# Designing a minibinder against a Nitrospirota polymerase nucleotidyl transferase domain-containing protein

The target is a polymerase nucleotidyl transferase domain-containing protein from Nitrospirota.

Target sequence: MDLALTEKEGNLKYFRVNKNSSLFPELKGLIAKSLGLPGALKSVLSAAEAKTAFIYGPYTGNASLPSLDLFVVTDSNHIRKNLDDIEKRFGREIHLLMMNTSEYRAKKKSGERRLKKLLNAKKILLIGRL

Starting binder sequence: SNPKRRRAVRTAYEYLKPGIPLLPDADEKTIRRFFERRKDALAKLLPGLSDKEVDEIVDFFAVVTIEYLKENQ

All structures and binding outcomes here are computed predictions, so experiments might show something different.

1. Is binding better after Leu22Gln + Pro24Val, or not? Prediction: Not. It is far worse. In the starting binder, Pro24 rests against target Leu35, while Leu22 has no lasting contact. The variant cannot be placed reliably on the target, so its contacts offer no explanation. The starting design remains the current lead.

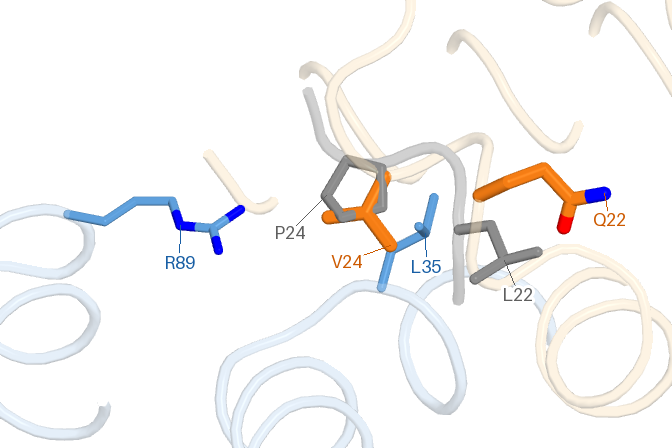
Leu22Gln + Pro24Val overlaid on the earlier pose near target Leu35 and Arg89, with old side chains gray, new ones orange and target residues blue. Only one of the repeated predictions is pictured each time, with dashes for its possible hydrogen bonds; the description keeps to bonds found in a majority of the models.

2. Would Arg6Gln + Val64Ala + Glu67Lys likely compromise the binder's hold? Prediction: Yes, likely severely. Binder Arg6 and Glu67 form salt bridges with target Glu26 and Lys19, and binder Val64 sits against target Phe24, Leu27 and Lys28. No dependable pose emerges. Removing one charge, reversing another and shrinking a hydrophobic side chain could each contribute.

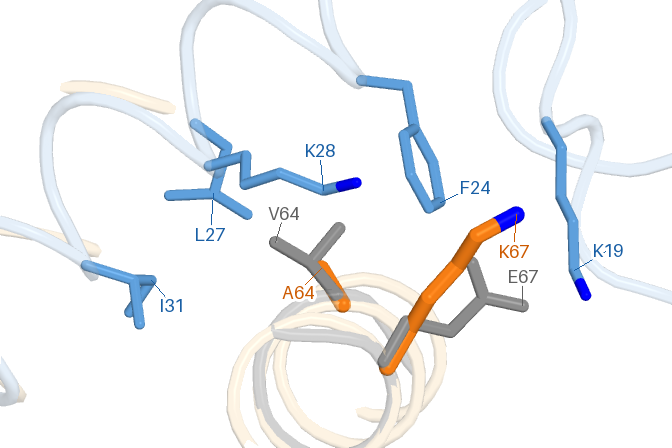
Val64Ala + Glu67Lys overlaid on the earlier pose near target Lys19, Phe24, Leu27 and Lys28.

3. Would Pro24Gln + Asp25Gln + Val64Trp be a step backward? Prediction: Yes, modelled binding worsens. The mutations replace the binder's proline against target Leu35, its aspartate paired with target Arg89 and its valine beside target Leu27. Tryptophan may be too bulky there, but the new pose is too uncertain to tell.

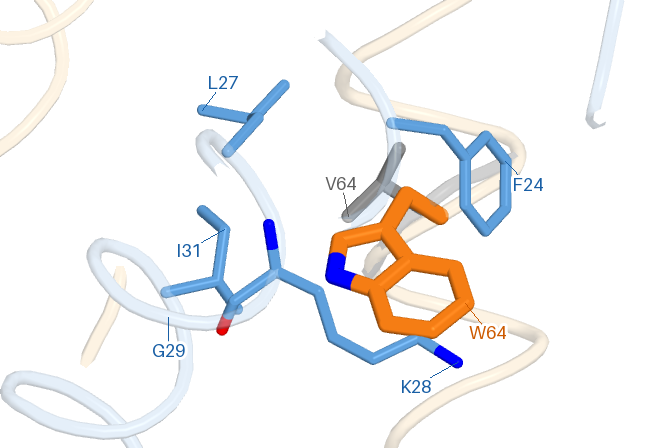
Val64Trp overlaid on the earlier pose near target Phe24, Leu27, Lys28 and Ile31.

4. Is Phe61Ser + Val63Thr affinity-enhancing, affinity-reducing or neutral? Prediction: Strongly affinity-reducing. On the binder's third helix, Phe61 meets target Leu27, and Val63 meets target Val17 and Phe24. The variant finds no convincing pose, perhaps because both replacements bring hydroxyl groups to a hydrophobic surface.

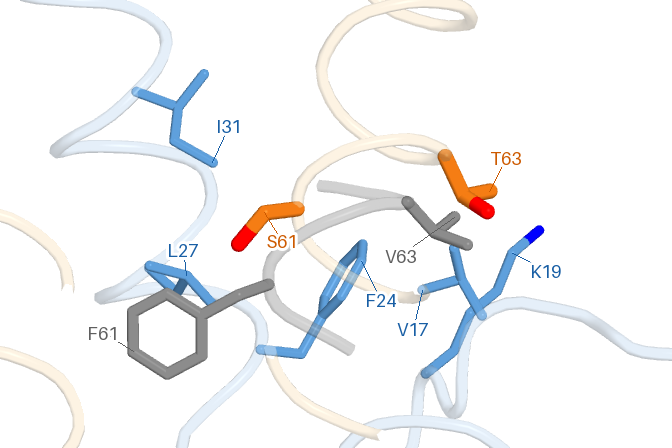
Phe61Ser + Val63Thr near target Val17, Phe24 and Leu27.

5. Is binding better after Arg6Glu + Tyr13Leu, or not? Prediction: Not. It is worse. Binder Arg6 pairs with target Glu26, which a glutamate would tend to repel. Binder Tyr13 hydrogen-bonds to target Ser34 and the Leu30 backbone, which a leucine side chain cannot do. Without a trustworthy new pose, both explanations remain inferences.

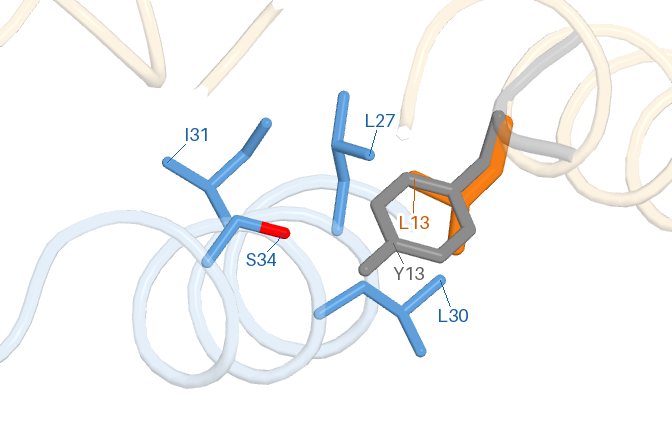
Tyr13Leu overlaid on the earlier pose near target Leu30 and Ser34.

6. Would Lys52Arg + Phe60Leu + Glu67Ser likely loosen the binder's hold? Prediction: Yes, probably by a lot. Binder Lys52 lies against target Phe15, Phe60 covers a patch including target Leu3, Val17 and Leu27, and Glu67 pairs with target Lys19. The variant's placement is unreliable, and no single mutation can be blamed.

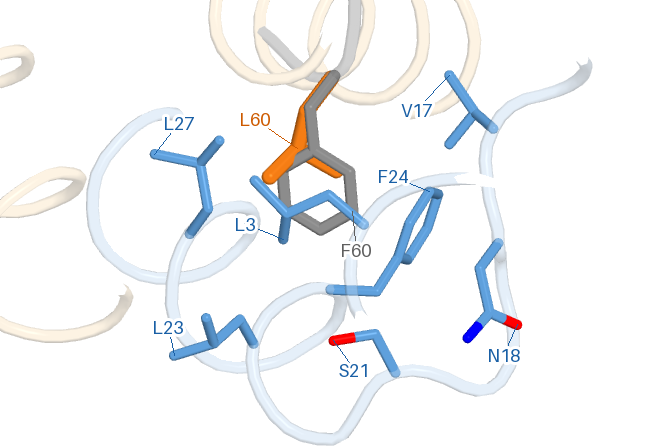
Phe60Leu overlaid on the earlier pose near target Leu3, Val17, Phe24 and Leu27.

7. Would Glu56Pro + Ile57Val set this binder back? Prediction: Yes, binding is expected to weaken. Binder Glu56 rests on target Ala4, and binder Ile57 grazes target Leu3. Proline lacks the backbone hydrogen that helices use for bonding and may distort the third helix, though no clear pose confirms this.

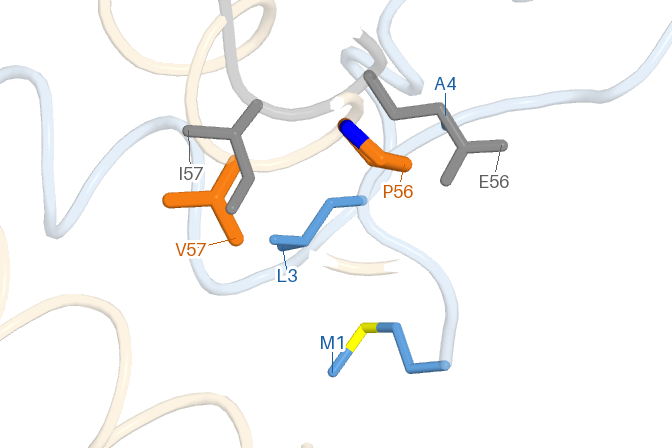
Glu56Pro + Ile57Val near target Met1, Leu3 and Ala4.

8. Does Pro24Val + Asp25Asn enhance affinity, reduce it or leave it alone? Prediction: It greatly enhances it. Binder Val24 keeps the proline's contact with target Leu35 and adds Pro38. In the adjoining loop, binder residue 25 trades its salt bridge with target Arg89 for a hydrogen bond to Lys42. Binder Leu22 also settles against target Ile124. Broader hydrophobic contact plausibly helps, though neither mutation is tested alone. This design becomes the current lead.

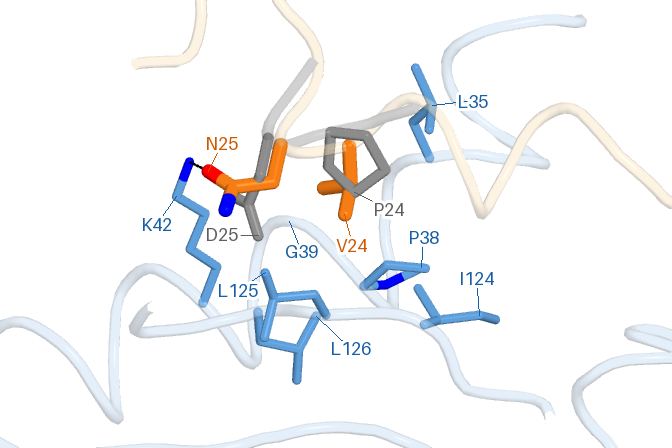
Pro24Val + Asp25Asn near target Leu35, Pro38, Lys42 and Ile124, with the old binder overlaid on the new pose.

9. Is binding better after Asn2Glu + Pro18Gly + Leu22Gln, or not? Prediction: Better, yes. Binder position 2, previously without a stable partner, hydrogen-bonds to target Ser22. Binder Gly18 gives up a faint contact with target Thr60, and Gln22 only brushes target Lys122 and Ile124. The new bond or a more flexible backbone may explain the gain. All three mutations join the current lead, which now includes both changes from design 1, a sign that context matters.

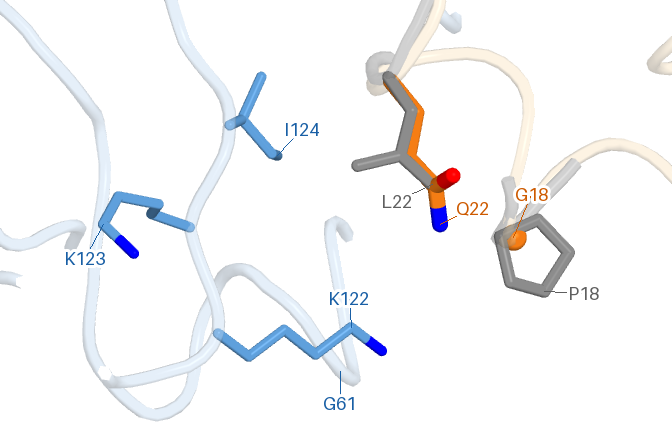
Pro18Gly + Leu22Gln near target Gly61, Lys122 and Ile124.

10. Would Val24Phe + Phe60Leu likely compromise the binder's hold? Prediction: Unlikely; the hold would probably tighten. Binder Val24 by now rests only on target Pro38, whereas phenylalanine also reaches Leu35, Gly39, Lys42, Ile124 and Leu126. Binder Leu60 retains just Leu27 from its former target patch. Binder Gly18 gains a backbone hydrogen bond with target Ala63, while binder Asn25 loses its bond to Lys42. The new ring looks like the main benefit, although the mutations arrive together. Both enter the current lead.

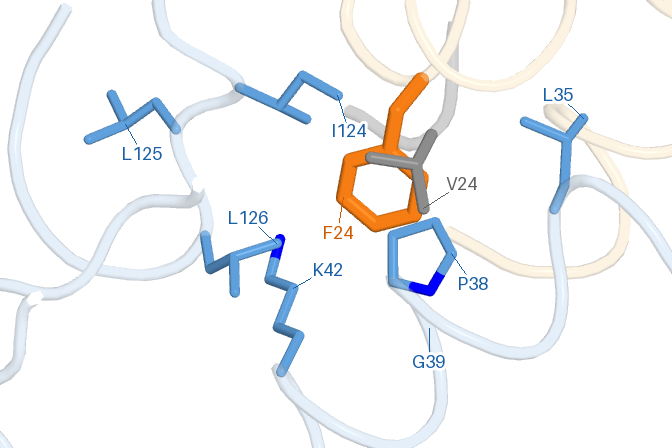
Val24Phe among target Leu35, Pro38, Gly39, Lys42, Ile124 and Leu126.

11. Would Arg10Val + Glu56Asp be a step backward? Prediction: No, more like standing still. Binder position 10 loses a salt bridge with target Glu26. Position 56 leaves target Ala4 but also escapes the like charge of target Asp2. These effects may cancel, or each may be small. The current lead is kept.

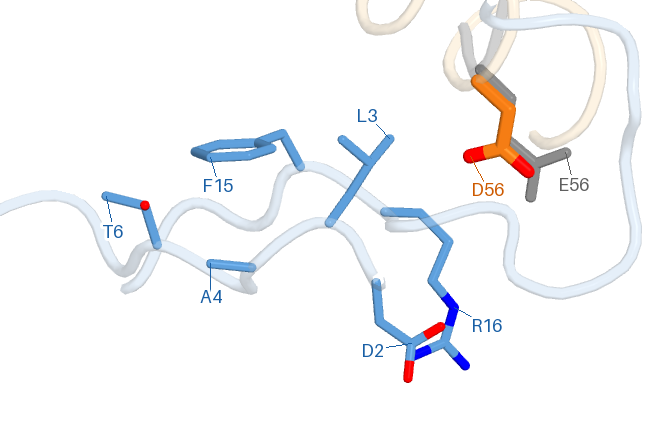
Glu56Asp near target Asp2, Leu3 and Ala4.

12. Is Arg10Leu + Gly18Gln + Leu60Phe affinity-enhancing, affinity-reducing or neutral? Prediction: Affinity-reducing. Binder Phe60 recovers its broad patch, and Gln18 keeps the backbone bond with target Ala63. However, binder position 10 loses its salt bridge, and binder Arg5, Arg6 and Pro21 lose contacts with target Leu3, Ser22 and Ser34, respectively. Richer packing at one position need not improve the whole interface.

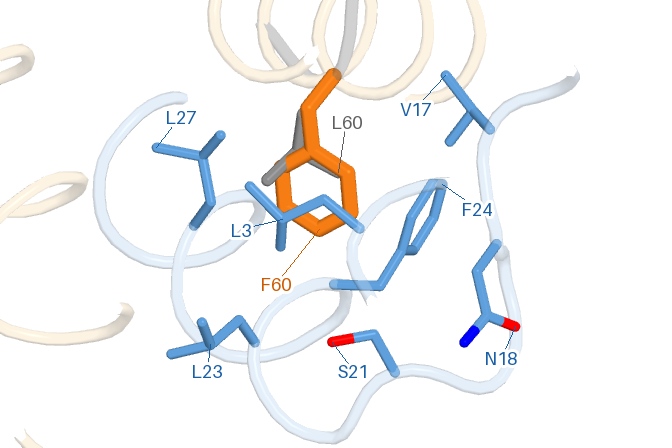
Leu60Phe among target Leu3, Val17, Leu23, Phe24 and Leu27.

13. Is binding better after Val9Ser + Phe24Tyr, or not? Prediction: Not. It is much worse. Binder Ser9 loses the valine's contact with target Leu27, and binder Tyr24 no longer meets target Leu35 or Lys42. The binder shifts, and its hydrogen bonds to target Ser22 disappear. Either added hydroxyl may be poorly suited to its hydrophobic surroundings.

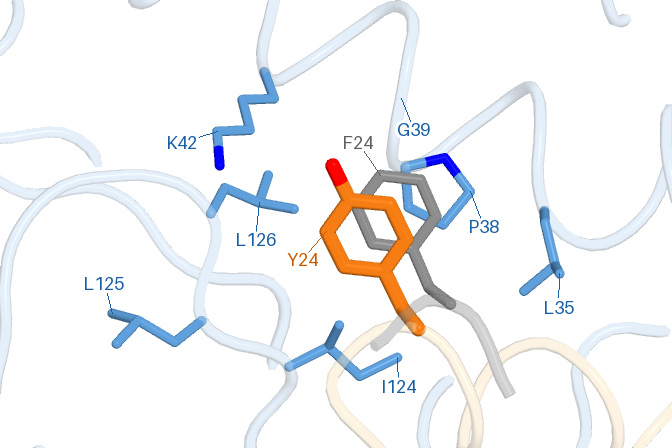
Phe24Tyr near target Leu35, Pro38, Ile124 and Leu126.

14. Would Arg6Leu + Glu67Asp likely weaken the binder's hold? Prediction: Unlikely; the hold probably stays the same. Binder Leu6 still lies against target Leu23 and Glu26, without arginine's salt bridge or hydrogen bond. Binder Asp67 switches its salt bridge from target Lys19 to Lys28 and touches target Phe24. The retained packing and new contacts may compensate for the losses. Neither mutation is carried forward.

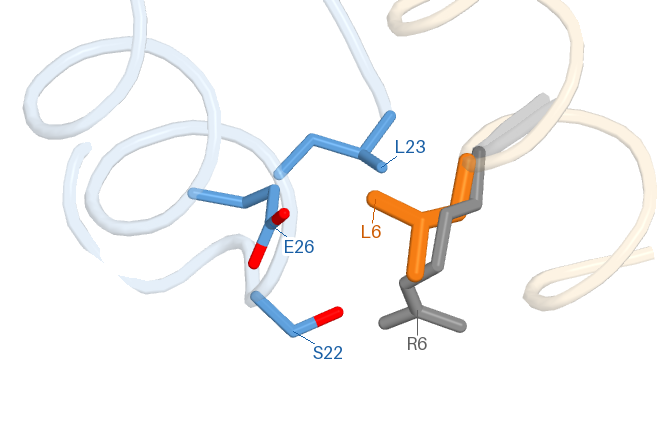
Arg6Leu beside target Ser22, Leu23 and Glu26.

15. Would Gly18Pro + Asp59Asn be a step backward? Prediction: Yes, computed binding worsens. Binder Pro18 keeps the backbone bond with target Ala63 and adds contact with Asn62. Binder Asn59 stays against target Phe15 and gains a hydrogen bond to its backbone. These contacts do not explain the decline, though binder Pro21 does come away from target Ser34.

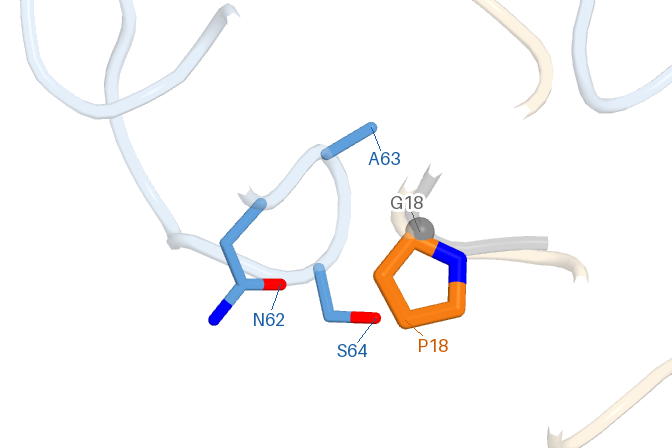
Gly18Pro beside target Asn62, Ala63 and Ser64.

16. Does Val63Ile + Tyr68Ile raise affinity, lower it or leave it unchanged? Prediction: It lowers it sharply. Binder position 63 moves from target Val17 to Tyr14. Position 68 keeps target Ile31 and Ala32 but exchanges Leu35 for Lys28, and binder Glu2 loses its bond to target Ser22. Both replacements are hydrophobic, which suggests that shape matters here too.

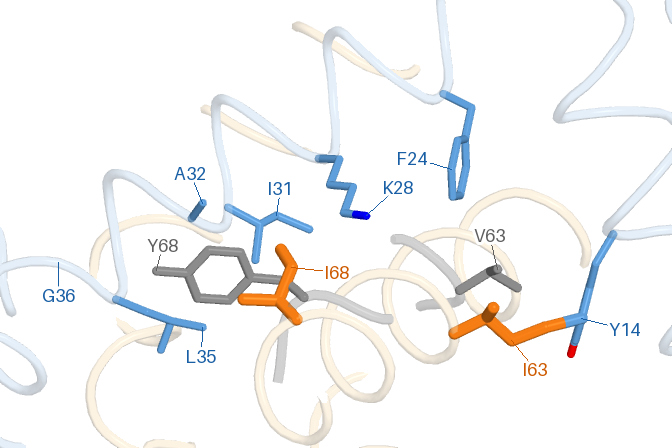
Val63Ile + Tyr68Ile near target Tyr14, Lys28, Ile31, Ala32 and Leu35.

17. Is binding better after Phe24Gly + Tyr68Phe, or not? Prediction: Not. It is far worse. Binder Phe68 preserves the tyrosine's contacts, but Gly24 merely skims target Leu35 and Arg89. Binder Gly18 and Pro21 also disengage from target Ala63. Losing the ring at position 24 is the likelier cause, since glycine has no side chain to fill that space.

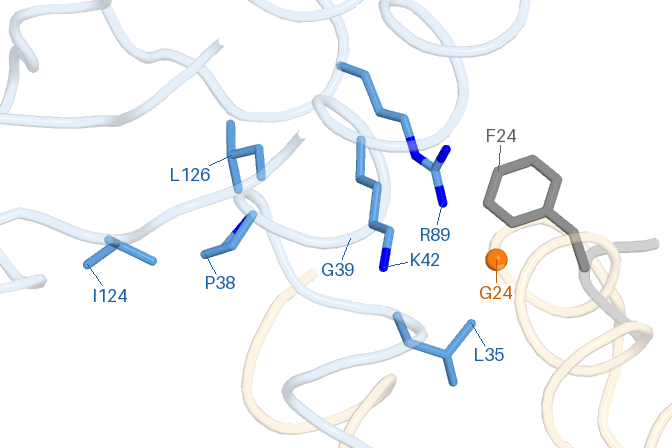
Phe24Gly near target Leu35, Pro38, Arg89 and Ile124.

18. Would Arg10Met + Phe24Leu + Thr65Asn likely compromise the binder's hold? Prediction: Yes, likely by a wide margin. Binder Leu24 keeps much of the ring's site but falls short of target Ile124 and Leu126. Binder Met10 exchanges a salt bridge for packing against target Glu26 and Leu30, while position 65 remains at the fringe of target Ile31 and Leu35. Leucine's shorter reach may be costly, as may the loss of binder Gly18's backbone bond.

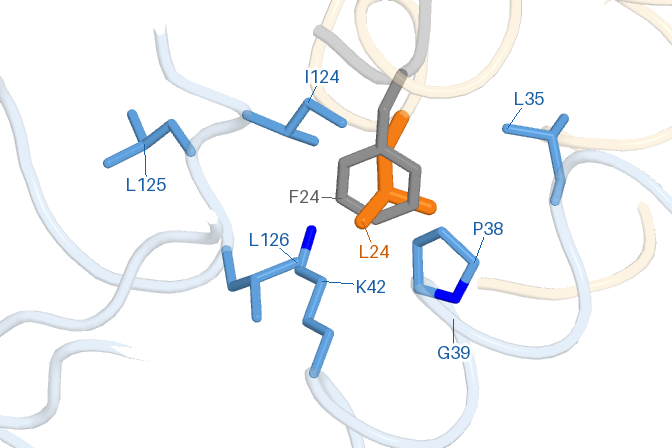
Phe24Leu near target Leu35, Pro38, Ile124 and Leu126.

19. Would Gly18Glu + Ile57Val + Leu69Ile set this binder back? Prediction: Yes, modelled binding worsens greatly. Binder Glu18 keeps the bond with target Ala63 and adds contact with Asn62, Val57 loses a glancing contact with target Leu3, and Ile69 stays on target Leu35. Binder Pro21 and Val64 part from target Ser34 and Ile31. Such modest changes do not readily explain so large a drop.

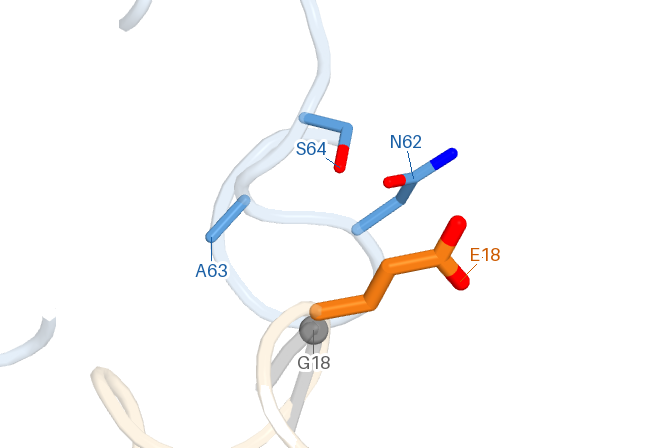
Gly18Glu beside target Asn62, Ala63 and Ser64.

The best design overall is design 10, which differs from the start by Asn2Glu + Pro18Gly + Leu22Gln + Pro24Phe + Asp25Asn + Phe60Leu. It is predicted to bind far better than the starting binder, and its interface is modelled with confidence.

Final binder sequence: SEPKRRRAVRTAYEYLKGGIPQLFNADEKTIRRFFERRKDALAKLLPGLSDKEVDEIVDLFAVVTIEYLKENQ

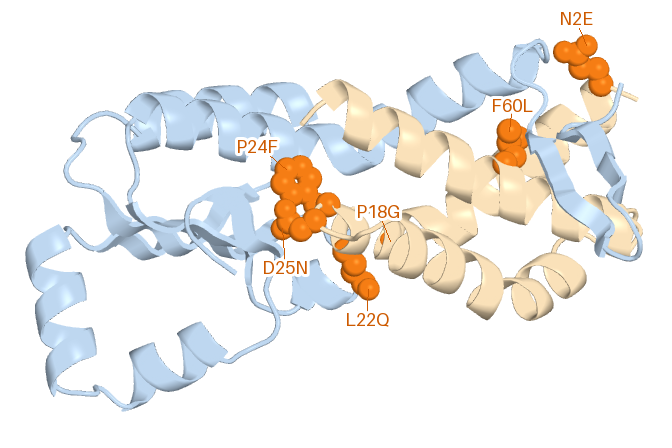
The final complex, with the target pale blue, the binder pale orange and side chains that differ from the start as orange spheres.

The predictions favor phenylalanine at binder position 24, spanning target Leu35, Pro38, Ile124 and Leu126. Designs replacing it with tyrosine, leucine or glycine all fare much worse, although each carries other mutations. Nearby, they favor Gly18 beside target Ala63. Every design that replaces this glycine keeps the backbone bond yet loses binder Pro21's contact with target Ser34, hinting that local backbone shape matters.

They also favor hydrophobic cover for target Val17, Leu27, Ile31 and Leu35, supplied by binder Val9, Ile20, Phe61, Val63, Val64, Tyr68 and Leu69, with leucine sufficient at position 60. Around this core, binder Glu2 and Tyr13 hydrogen-bond to target Ser22 and Ser34, and binder Glu67 and Glu71 pair with target lysines. The salt bridges to target Glu26 appear individually dispensable, and aspartate seems tolerated at binder position 67.

The changes to avoid, judging from predictions for combined mutations, are small polar residues in the hydrophobic core, large size changes at binder position 64, proline within the third helix, and charges that match the target residue opposite.